# Side-chain swaps in an antibody against a bacterial S4 domain protein

The surface covered by this antibody Fv lay on a bacterial RNA-binding S4 domain-containing protein. It ran across short helices bearing basic side chains and a phenylalanine, over the neighbouring loops, and along a tail ending in tryptophan.

Target: MIRLGQFLKFANLAETGGMARELIAEGAVSVNGEKETRRGRQLHPGDVVTVRSGDQQVTETVDLSGEIDVPW

Starting Fv: VH: QVQLQQSGPRLVRPSQTLSLTCAISGDSVSNRFMAWSWIRQSPSRGLEWLGRTHYRRSWLNDYAVSVKSRITVNPDTSRNQFTLQLNSVTPEDTALYYCARGFSFILAFDIWGQGTLVTVSS VL: QSALTQPASVSGSPGQSITISCTGTSSDVGDLDEASWYQQHPDKAPKVLLYEVSKRPSGVSSRFSGSKSGNTASLTISGLQAEDQADYHCSSDLINQPVVFGGGTKLTVL

Predicted structure:
Amino acid sequence: MIRLGQFLKFANLAETGGMARELIAEGAVSVNGEKETRRGRQLHPGDVVTVRSGDQQVTETVDLSGEIDVPW
Amino acid sequence: QVQLQQSGPRLVRPSQTLSLTCAISGDSVSNRFMAWSWIRQSPSRGLEWLGRTHYRRSWLNDYAVSVKSRITVNPDTSRNQFTLQLNSVTPEDTALYYCARGFSFILAFDIWGQGTLVTVSS
Amino acid sequence: QSALTQPASVSGSPGQSITISCTGTSSDVGDLDEASWYQQHPDKAPKVLLYEVSKRPSGVSSRFSGSKSGNTASLTISGLQAEDQADYHCSSDLINQPVVFGGGTKLTVL
């Protein structure tokens, strides 16, 4: 499983963990059409993440076919 | 097992380009869960992260602010390696250079190359 | 000067516990949730000890533990052993770049 803050970095919607944290806190991030303010929100395959920046938005679907984990 | 093997010249003249190569075995440079970094070390500055390349839906790069104007990190999928090019070097770029594997979603470097001491001198 | 400050050196005797600090020097460091720690013996590449403040990779001794408070992350080594004599580096993300390292700490085991 992947957390929302990790997914923003993984999908290159945020360059850093600090940027991801700020985007989430300011209400710029939605999951499945609903605003999400929890950086630790667990995501599953098929979840749709949207990030708004000014008058633009970017949407990415979680397409991971399994649990993301470190190799150790 | 995953290993990183470095190669490249050890002496570079001021104003020239420092070029190093990091060959990967046991993993793919295009592994979307990983990011491939260059990190250098000197007695006066300690460890310095320089930049990385990583693959998502396309190749992306991130560079340290201090070297952003002079650095390029490139993947080479056919040889399963990645390279460092640092332009316009000065003696301040003398350091032990490492390549390292990191992750796309956490901050950790779990596999490091053997290191290459590069001297920038006339 | 690095965005992360570590003491230049620390020392301890076998069996004791020691703590190495890593302090953010600017607001660019944030909350240190991504802090990681590396051990480096002479002439060797660094080896990751901890990530995400306190998580240990497989194979890292439970003598190594991590914590954070305020703008400081800490590495604690309990039951100090001679082979712990090494340099220790912390790292974190910044708002404007994904990785920065602290200046490093030389640990001497007396």

All structures and binding outcomes here were computed, and none was measured. Numbering is sequential along each chain rather than by an antibody scheme. Antibody residues are marked heavy or light, and the rest belong to the target. Each variant was built on the reference, meaning the best design so far, and compared with it.

## Heavy I106W

Heavy I106, in CDR-H3, only grazed target Q6, K9 and V70. In the model, tryptophan appeared to leave the antibody worse at binding. No reliable pose emerged, but the indole may have been too bulky for the space.

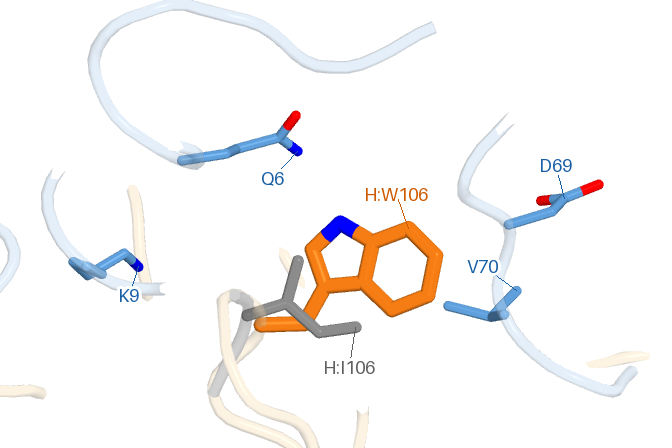
Heavy I106W overlaid on the reference pose near target Q6, K9 and V70, with the old side chain gray, the new one orange and target residues blue. Dashes in these pictures mark polar contacts in a single prediction; the text follows the consensus of the predictions, so the two can differ.

## Heavy F105N

Next door, heavy F105 rested against target Q6, I68 and V70, its backbone hydrogen-bonded to K9. Asparagine left predicted affinity far lower. The complex had no settled pose, probably because a small amide could not replace a ring spanning helix and tail.

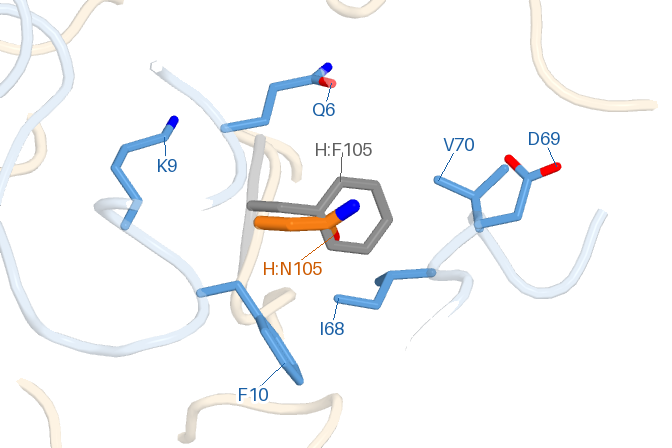
Heavy F105N with target Q6, K9, I68 and V70.

## Heavy L60S, heavy F103I and light E34K

Heavy L60 in CDR-H2 touched target N12, heavy F103 in CDR-H3 lay against P71 and W72, and light E34 in CDR-L1 paired with K9. The variant was predicted to be a far worse binder than the reference. It could not be placed reliably. Putting lysine opposite target K9 was a plausible cause, though either smaller heavy side chain could have contributed.

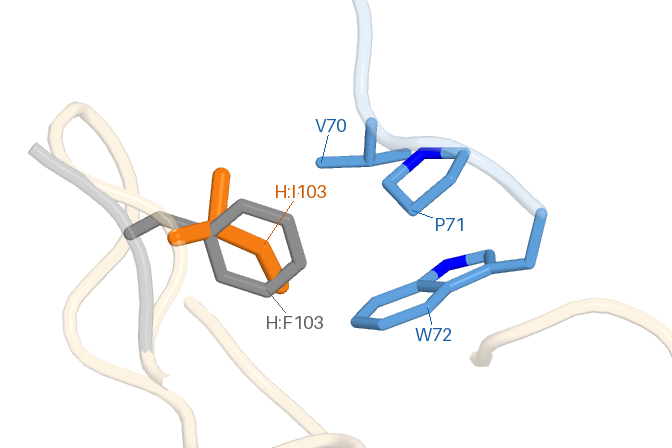
Heavy F103I overlaid on the reference pose beside target V70, P71 and W72.

## Heavy R56H, heavy R57K and light I95L

In CDR-H2, heavy R56 leaned on target F10 and hydrogen-bonded to its backbone, while heavy R57 paired with E60. In CDR-L3, the light I95 backbone bonded to T16. The sequence containing these swaps bound about as tightly in the model and was not kept.

Heavy H56 touched F10 and A11, heavy K57 preserved the salt bridge, and light L95 kept its backbone bond while reaching M19 and E22. Heavy A108 also met W72. Much of the original chemistry survived, which probably explained the tolerance.

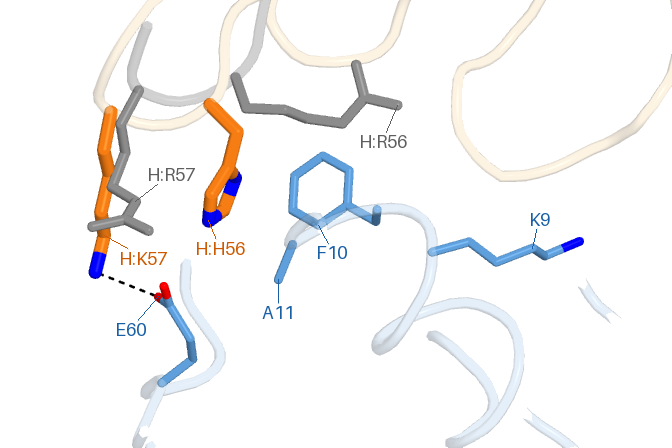
Heavy R56H and R57K with target F10, A11 and E60.

## Heavy F105V, heavy D110G and light E34Y

Heavy F105 contacted target Q6, K9, I68 and V70, heavy D110 in the same loop touched W72, and light E34 paired with K9. This variant was expected to bind less tightly than the reference. It gave no dependable pose, and the lost heavy-chain ring or either lost carboxylate could have been responsible.

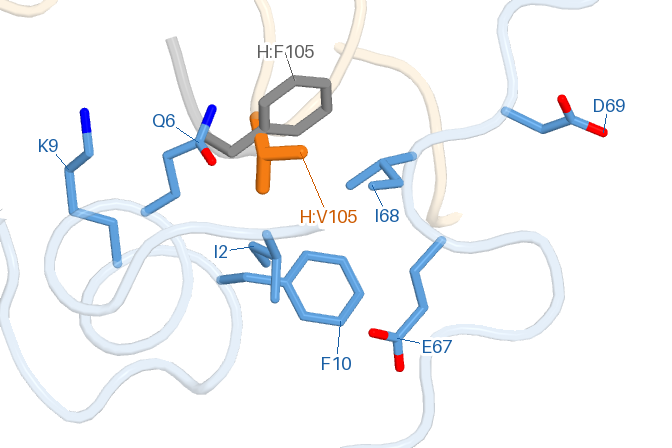
Heavy F105V with target Q6, K9, F10 and I68.

## Heavy F33K

Heavy F33, in CDR-H1, sat against target F10 and I68. In the model, lysine appeared to leave binding no better or worse, so phenylalanine stayed. The lysine lay along E67 and I68, and light I95 picked up E22. Its long aliphatic stem may have stood in for the ring.

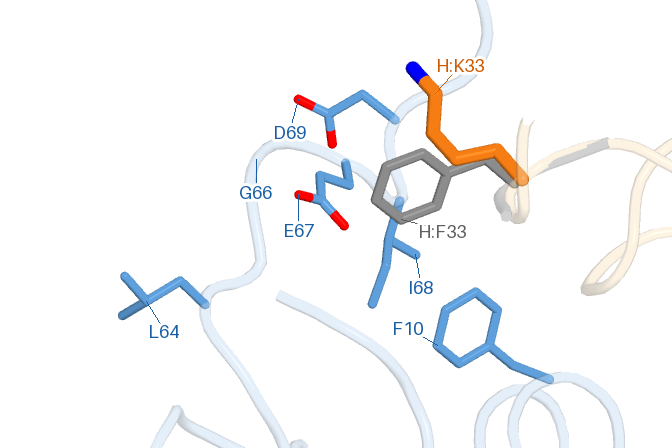
Heavy F33K with target F10, E67 and I68.

## Heavy R32Y, R52L and F103Y

Heavy R32 in CDR-H1 touched target F10 and paired with D63, heavy R52 in CDR-H2 brushed E15, and heavy F103 covered P71 and W72. Together the swaps left computed affinity much lower. No trustworthy pose remained. Removing arginines near acidic residues may have hurt, but no swap could be singled out.

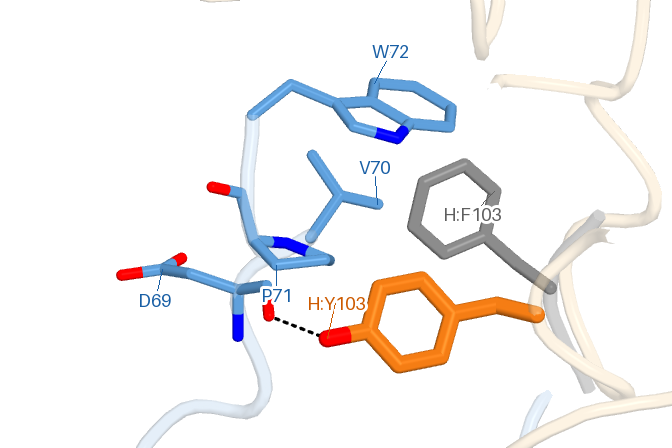
Heavy F103Y with target D69, V70, P71 and W72.

## Light P57R, D93N and P98N

Light P57 in CDR-L2 lay against target W72. In CDR-L3, light D93 hydrogen-bonded to the G17 and G18 backbone, and light P98 touched T16. The variant was modelled as a far worse binder than the reference. Its pose was unresolved. Losing the prolines could have loosened both loops, and asparagine may have suited backbone amides less well than aspartate.

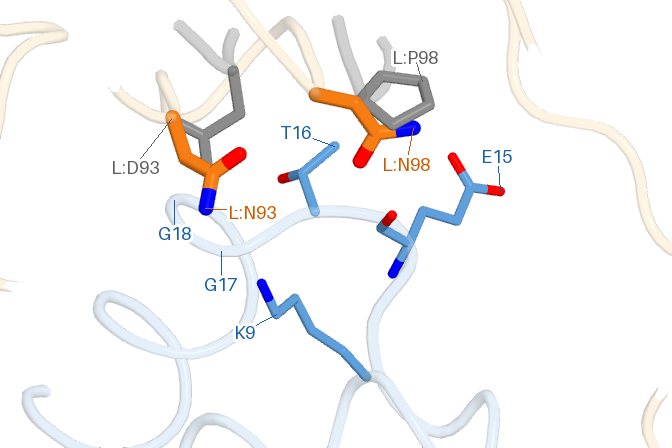
Light D93N and P98N with target T16, G17 and G18.

## Heavy H54F

Heavy H54, in CDR-H2, had no consistent partner on the target. With phenylalanine there, the Fv was predicted to bind more loosely. There was no reliable pose, and the contacts offered no explanation.

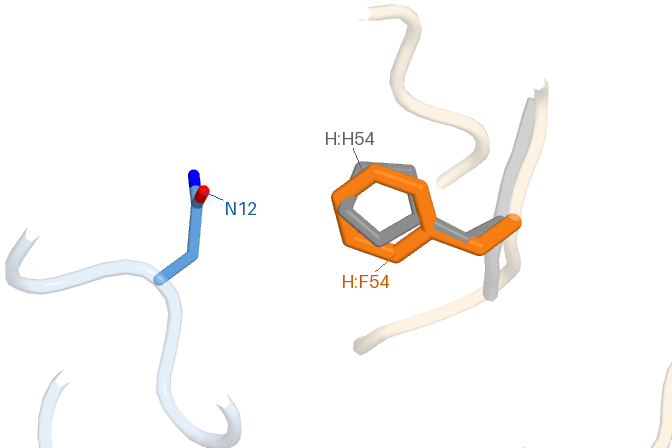
Heavy H54F with target N12.

## Heavy H54R

The same unengaged histidine was swapped for arginine. This variant was expected to bind more tightly and became the reference. Heavy R54 hydrogen-bonded to the backbone of target K9 and F10. Heavy R56 gave up its own bond to F10 and paired with E60, while heavy F103 gained V70. Arginine probably offered both the reach that histidine lacked and the donors that phenylalanine lacked, suiting carbonyls near a helix end.

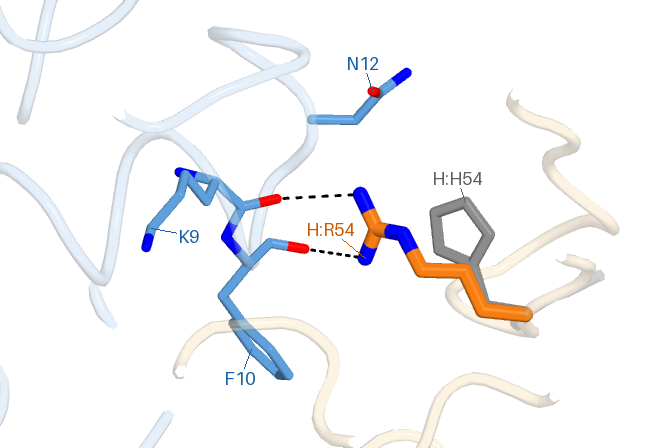
Heavy H54R with target K9, F10 and N12.

## Heavy R56F and F103Y

Heavy R56 now touched target F10 and A11 and paired with E60, while heavy F103 covered V70, P71 and W72. In the model, these swaps appeared to improve binding, and both were carried forward.

Heavy F56 lay against F10, A11 and E60. Heavy Y103 kept the tail contacts and added a hydrogen bond to the D69 backbone. Heavy F105 gained I2, and heavy M34 lost P71. Either the new nonpolar ring or the added hydroxyl could have helped. Tyrosine's presence here also suggested that the earlier loss owed more to heavy R32Y or R52L, although the background differed.

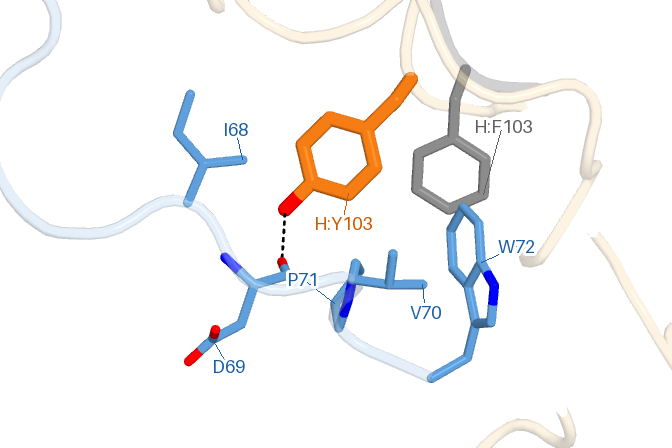
Heavy F103Y with target I68, D69, V70, P71 and W72.

## Heavy I106F

Heavy I106 made only glancing contact with target Q6 and V70. Phenylalanine left predicted affinity lower. The ring did settle against V70 and W72, so added contact was not enough. As with tryptophan, aromatic bulk may have strained the loop.

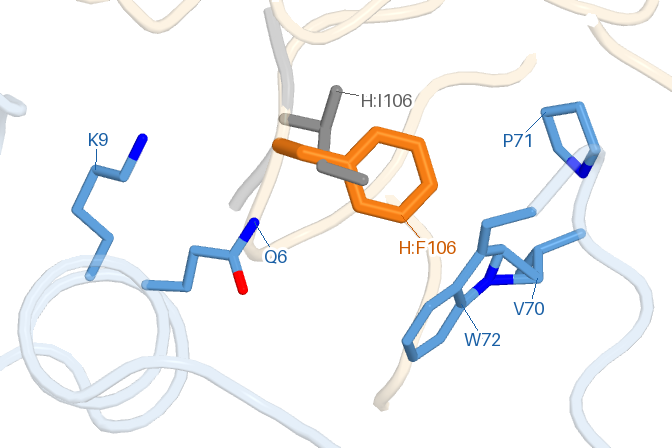
Heavy I106F with target Q6, V70 and W72.

## Heavy V29I, light L94A and light Q97E

Heavy V29 in CDR-H1 made no lasting target contact. In CDR-L3, the light L94 backbone bonded to T16, which light Q97 skimmed. The variant was computed to be a worse binder than the reference.

Light A94 kept its bond and added a backbone bond to G18, while the other swapped positions gained nothing. Light D33 and light D93 formed salt bridges with R21, and light P98 met T16. However, heavy F56 lost E60, light D31 lost its packing against R21, and light D93 lost its bond to G17. This mixed exchange pointed to no clear cause.

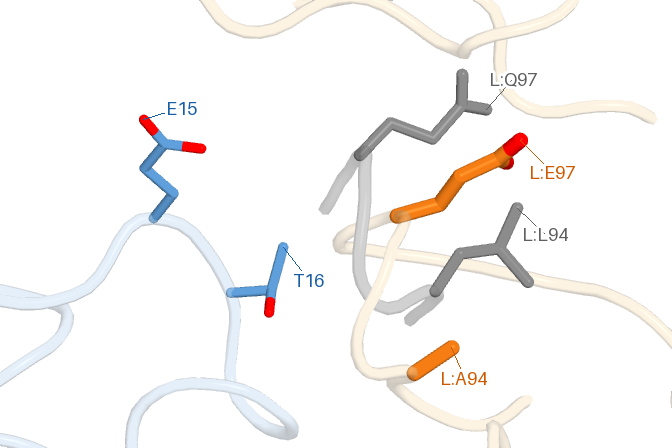
Light L94A and Q97E with target E15 and T16.

## Heavy M34L, heavy L107D and light L94A

Neither heavy M34 in CDR-H1 nor heavy L107 in CDR-H3 consistently touched the target, and light L94 held T16 through its backbone. The sequence containing these swaps bound more tightly in the model and became the reference.

Heavy D107 formed a salt bridge with K9, light A94 again added the G18 bond, and heavy L34 stayed unengaged. Light E34 paired with R3, light D93 paired with R39, and heavy F33 reached E67. Packing was lost between heavy F56 and E60, heavy F105 and I68, and light D31 and R21. An extra acid facing this basic patch was the likeliest explanation, since light A94 had also appeared in a losing variant, but it was never tested alone.

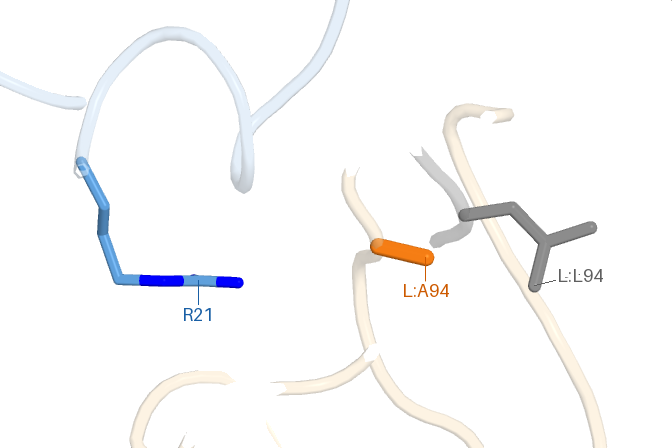
Light L94A with target R21.

## Light A35V

Light A35, in CDR-L1, had no regular contact with the target. The valine variant was expected to bind less tightly than the reference. Valine found no partner either. Heavy R32 gained D63 and heavy F33 gained G66, but light A94 and light P98 lost their hold on T16, and light I95 lost E22. The branched side chain may have displaced CDR-L3 from within.

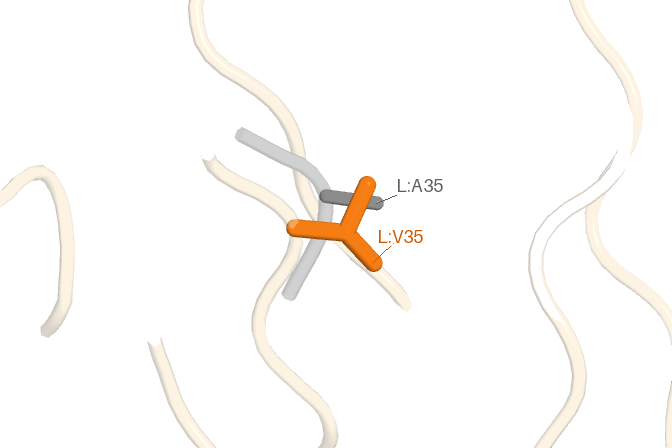
Light A35V, with no target residue near enough to draw.

## Heavy I106L

By now heavy I106 rested on target W72. In the model, leucine appeared to leave binding no better or worse, and isoleucine stayed. Leucine kept that contact, and light D33 gained packing against R39. The position seemed to accept an aliphatic residue of equal size more readily than a ring.

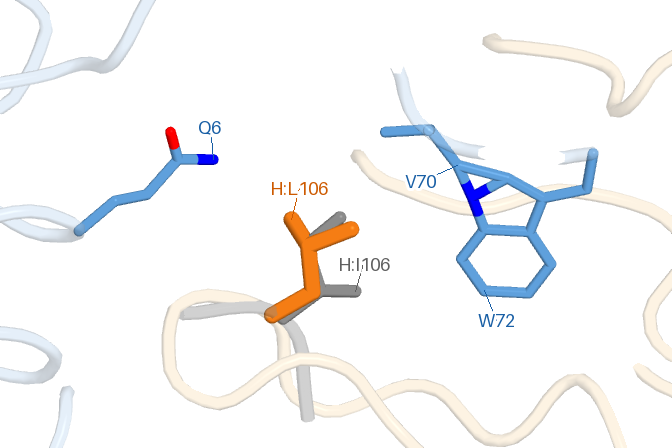
Heavy I106L with target Q6, V70 and W72.

## The resulting Fv and the target's preferences

The best design carried heavy M34L, H54R, R56F, F103Y and L107D, together with light L94A. It was predicted to bind far better than the start, although its modelled interface was only moderately certain.

Final Fv: VH: QVQLQQSGPRLVRPSQTLSLTCAISGDSVSNRFLAWSWIRQSPSRGLEWLGRTRYFRSWLNDYAVSVKSRITVNPDTSRNQFTLQLNSVTPEDTALYYCARGYSFIDAFDIWGQGTLVTVSS VL: QSALTQPASVSGSPGQSITISCTGTSSDVGDLDEASWYQQHPDKAPKVLLYEVSKRPSGVSSRFSGSKSGNTASLTISGLQAEDQADYHCSSDAINQPVVFGGGTKLTVL

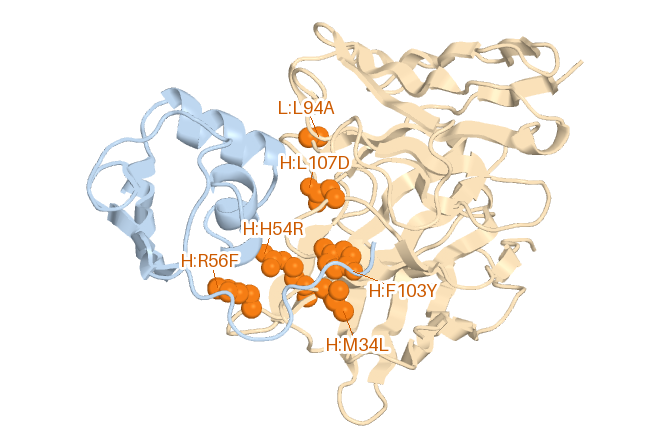
The whole final complex, with the target pale blue, the antibody pale orange and side chains that differ from the start as orange spheres.

The predictions favored aromatic residues on the target's nonpolar patches: heavy F105 against I2, Q6 and F10, heavy Y103 along V70, P71 and W72, and heavy F56 beside F10 and A11. They also favored a long hydrogen-bond donor, heavy R54, at the K9 and F10 backbone. Single swaps supported heavy F105 and heavy R54 directly, whereas the other two rings were judged only in combinations.

The basic patch appeared to want acids, with heavy D107 facing K9 and light D33, E34, E52 and D93 spread over target R3, R21 and R39. The T16 to G18 stretch was held largely by the CDR-L3 backbone, so that loop's shape seemed worth preserving.

There was some latitude, since heavy F33K and heavy I106L were tolerated. The predictions argued against shrinking heavy F105, putting a ring in place of heavy I106, using phenylalanine at heavy position 54, or enlarging light A35 to valine. More tentatively, they argued against removing the light-chain acids and prolines that faced the target.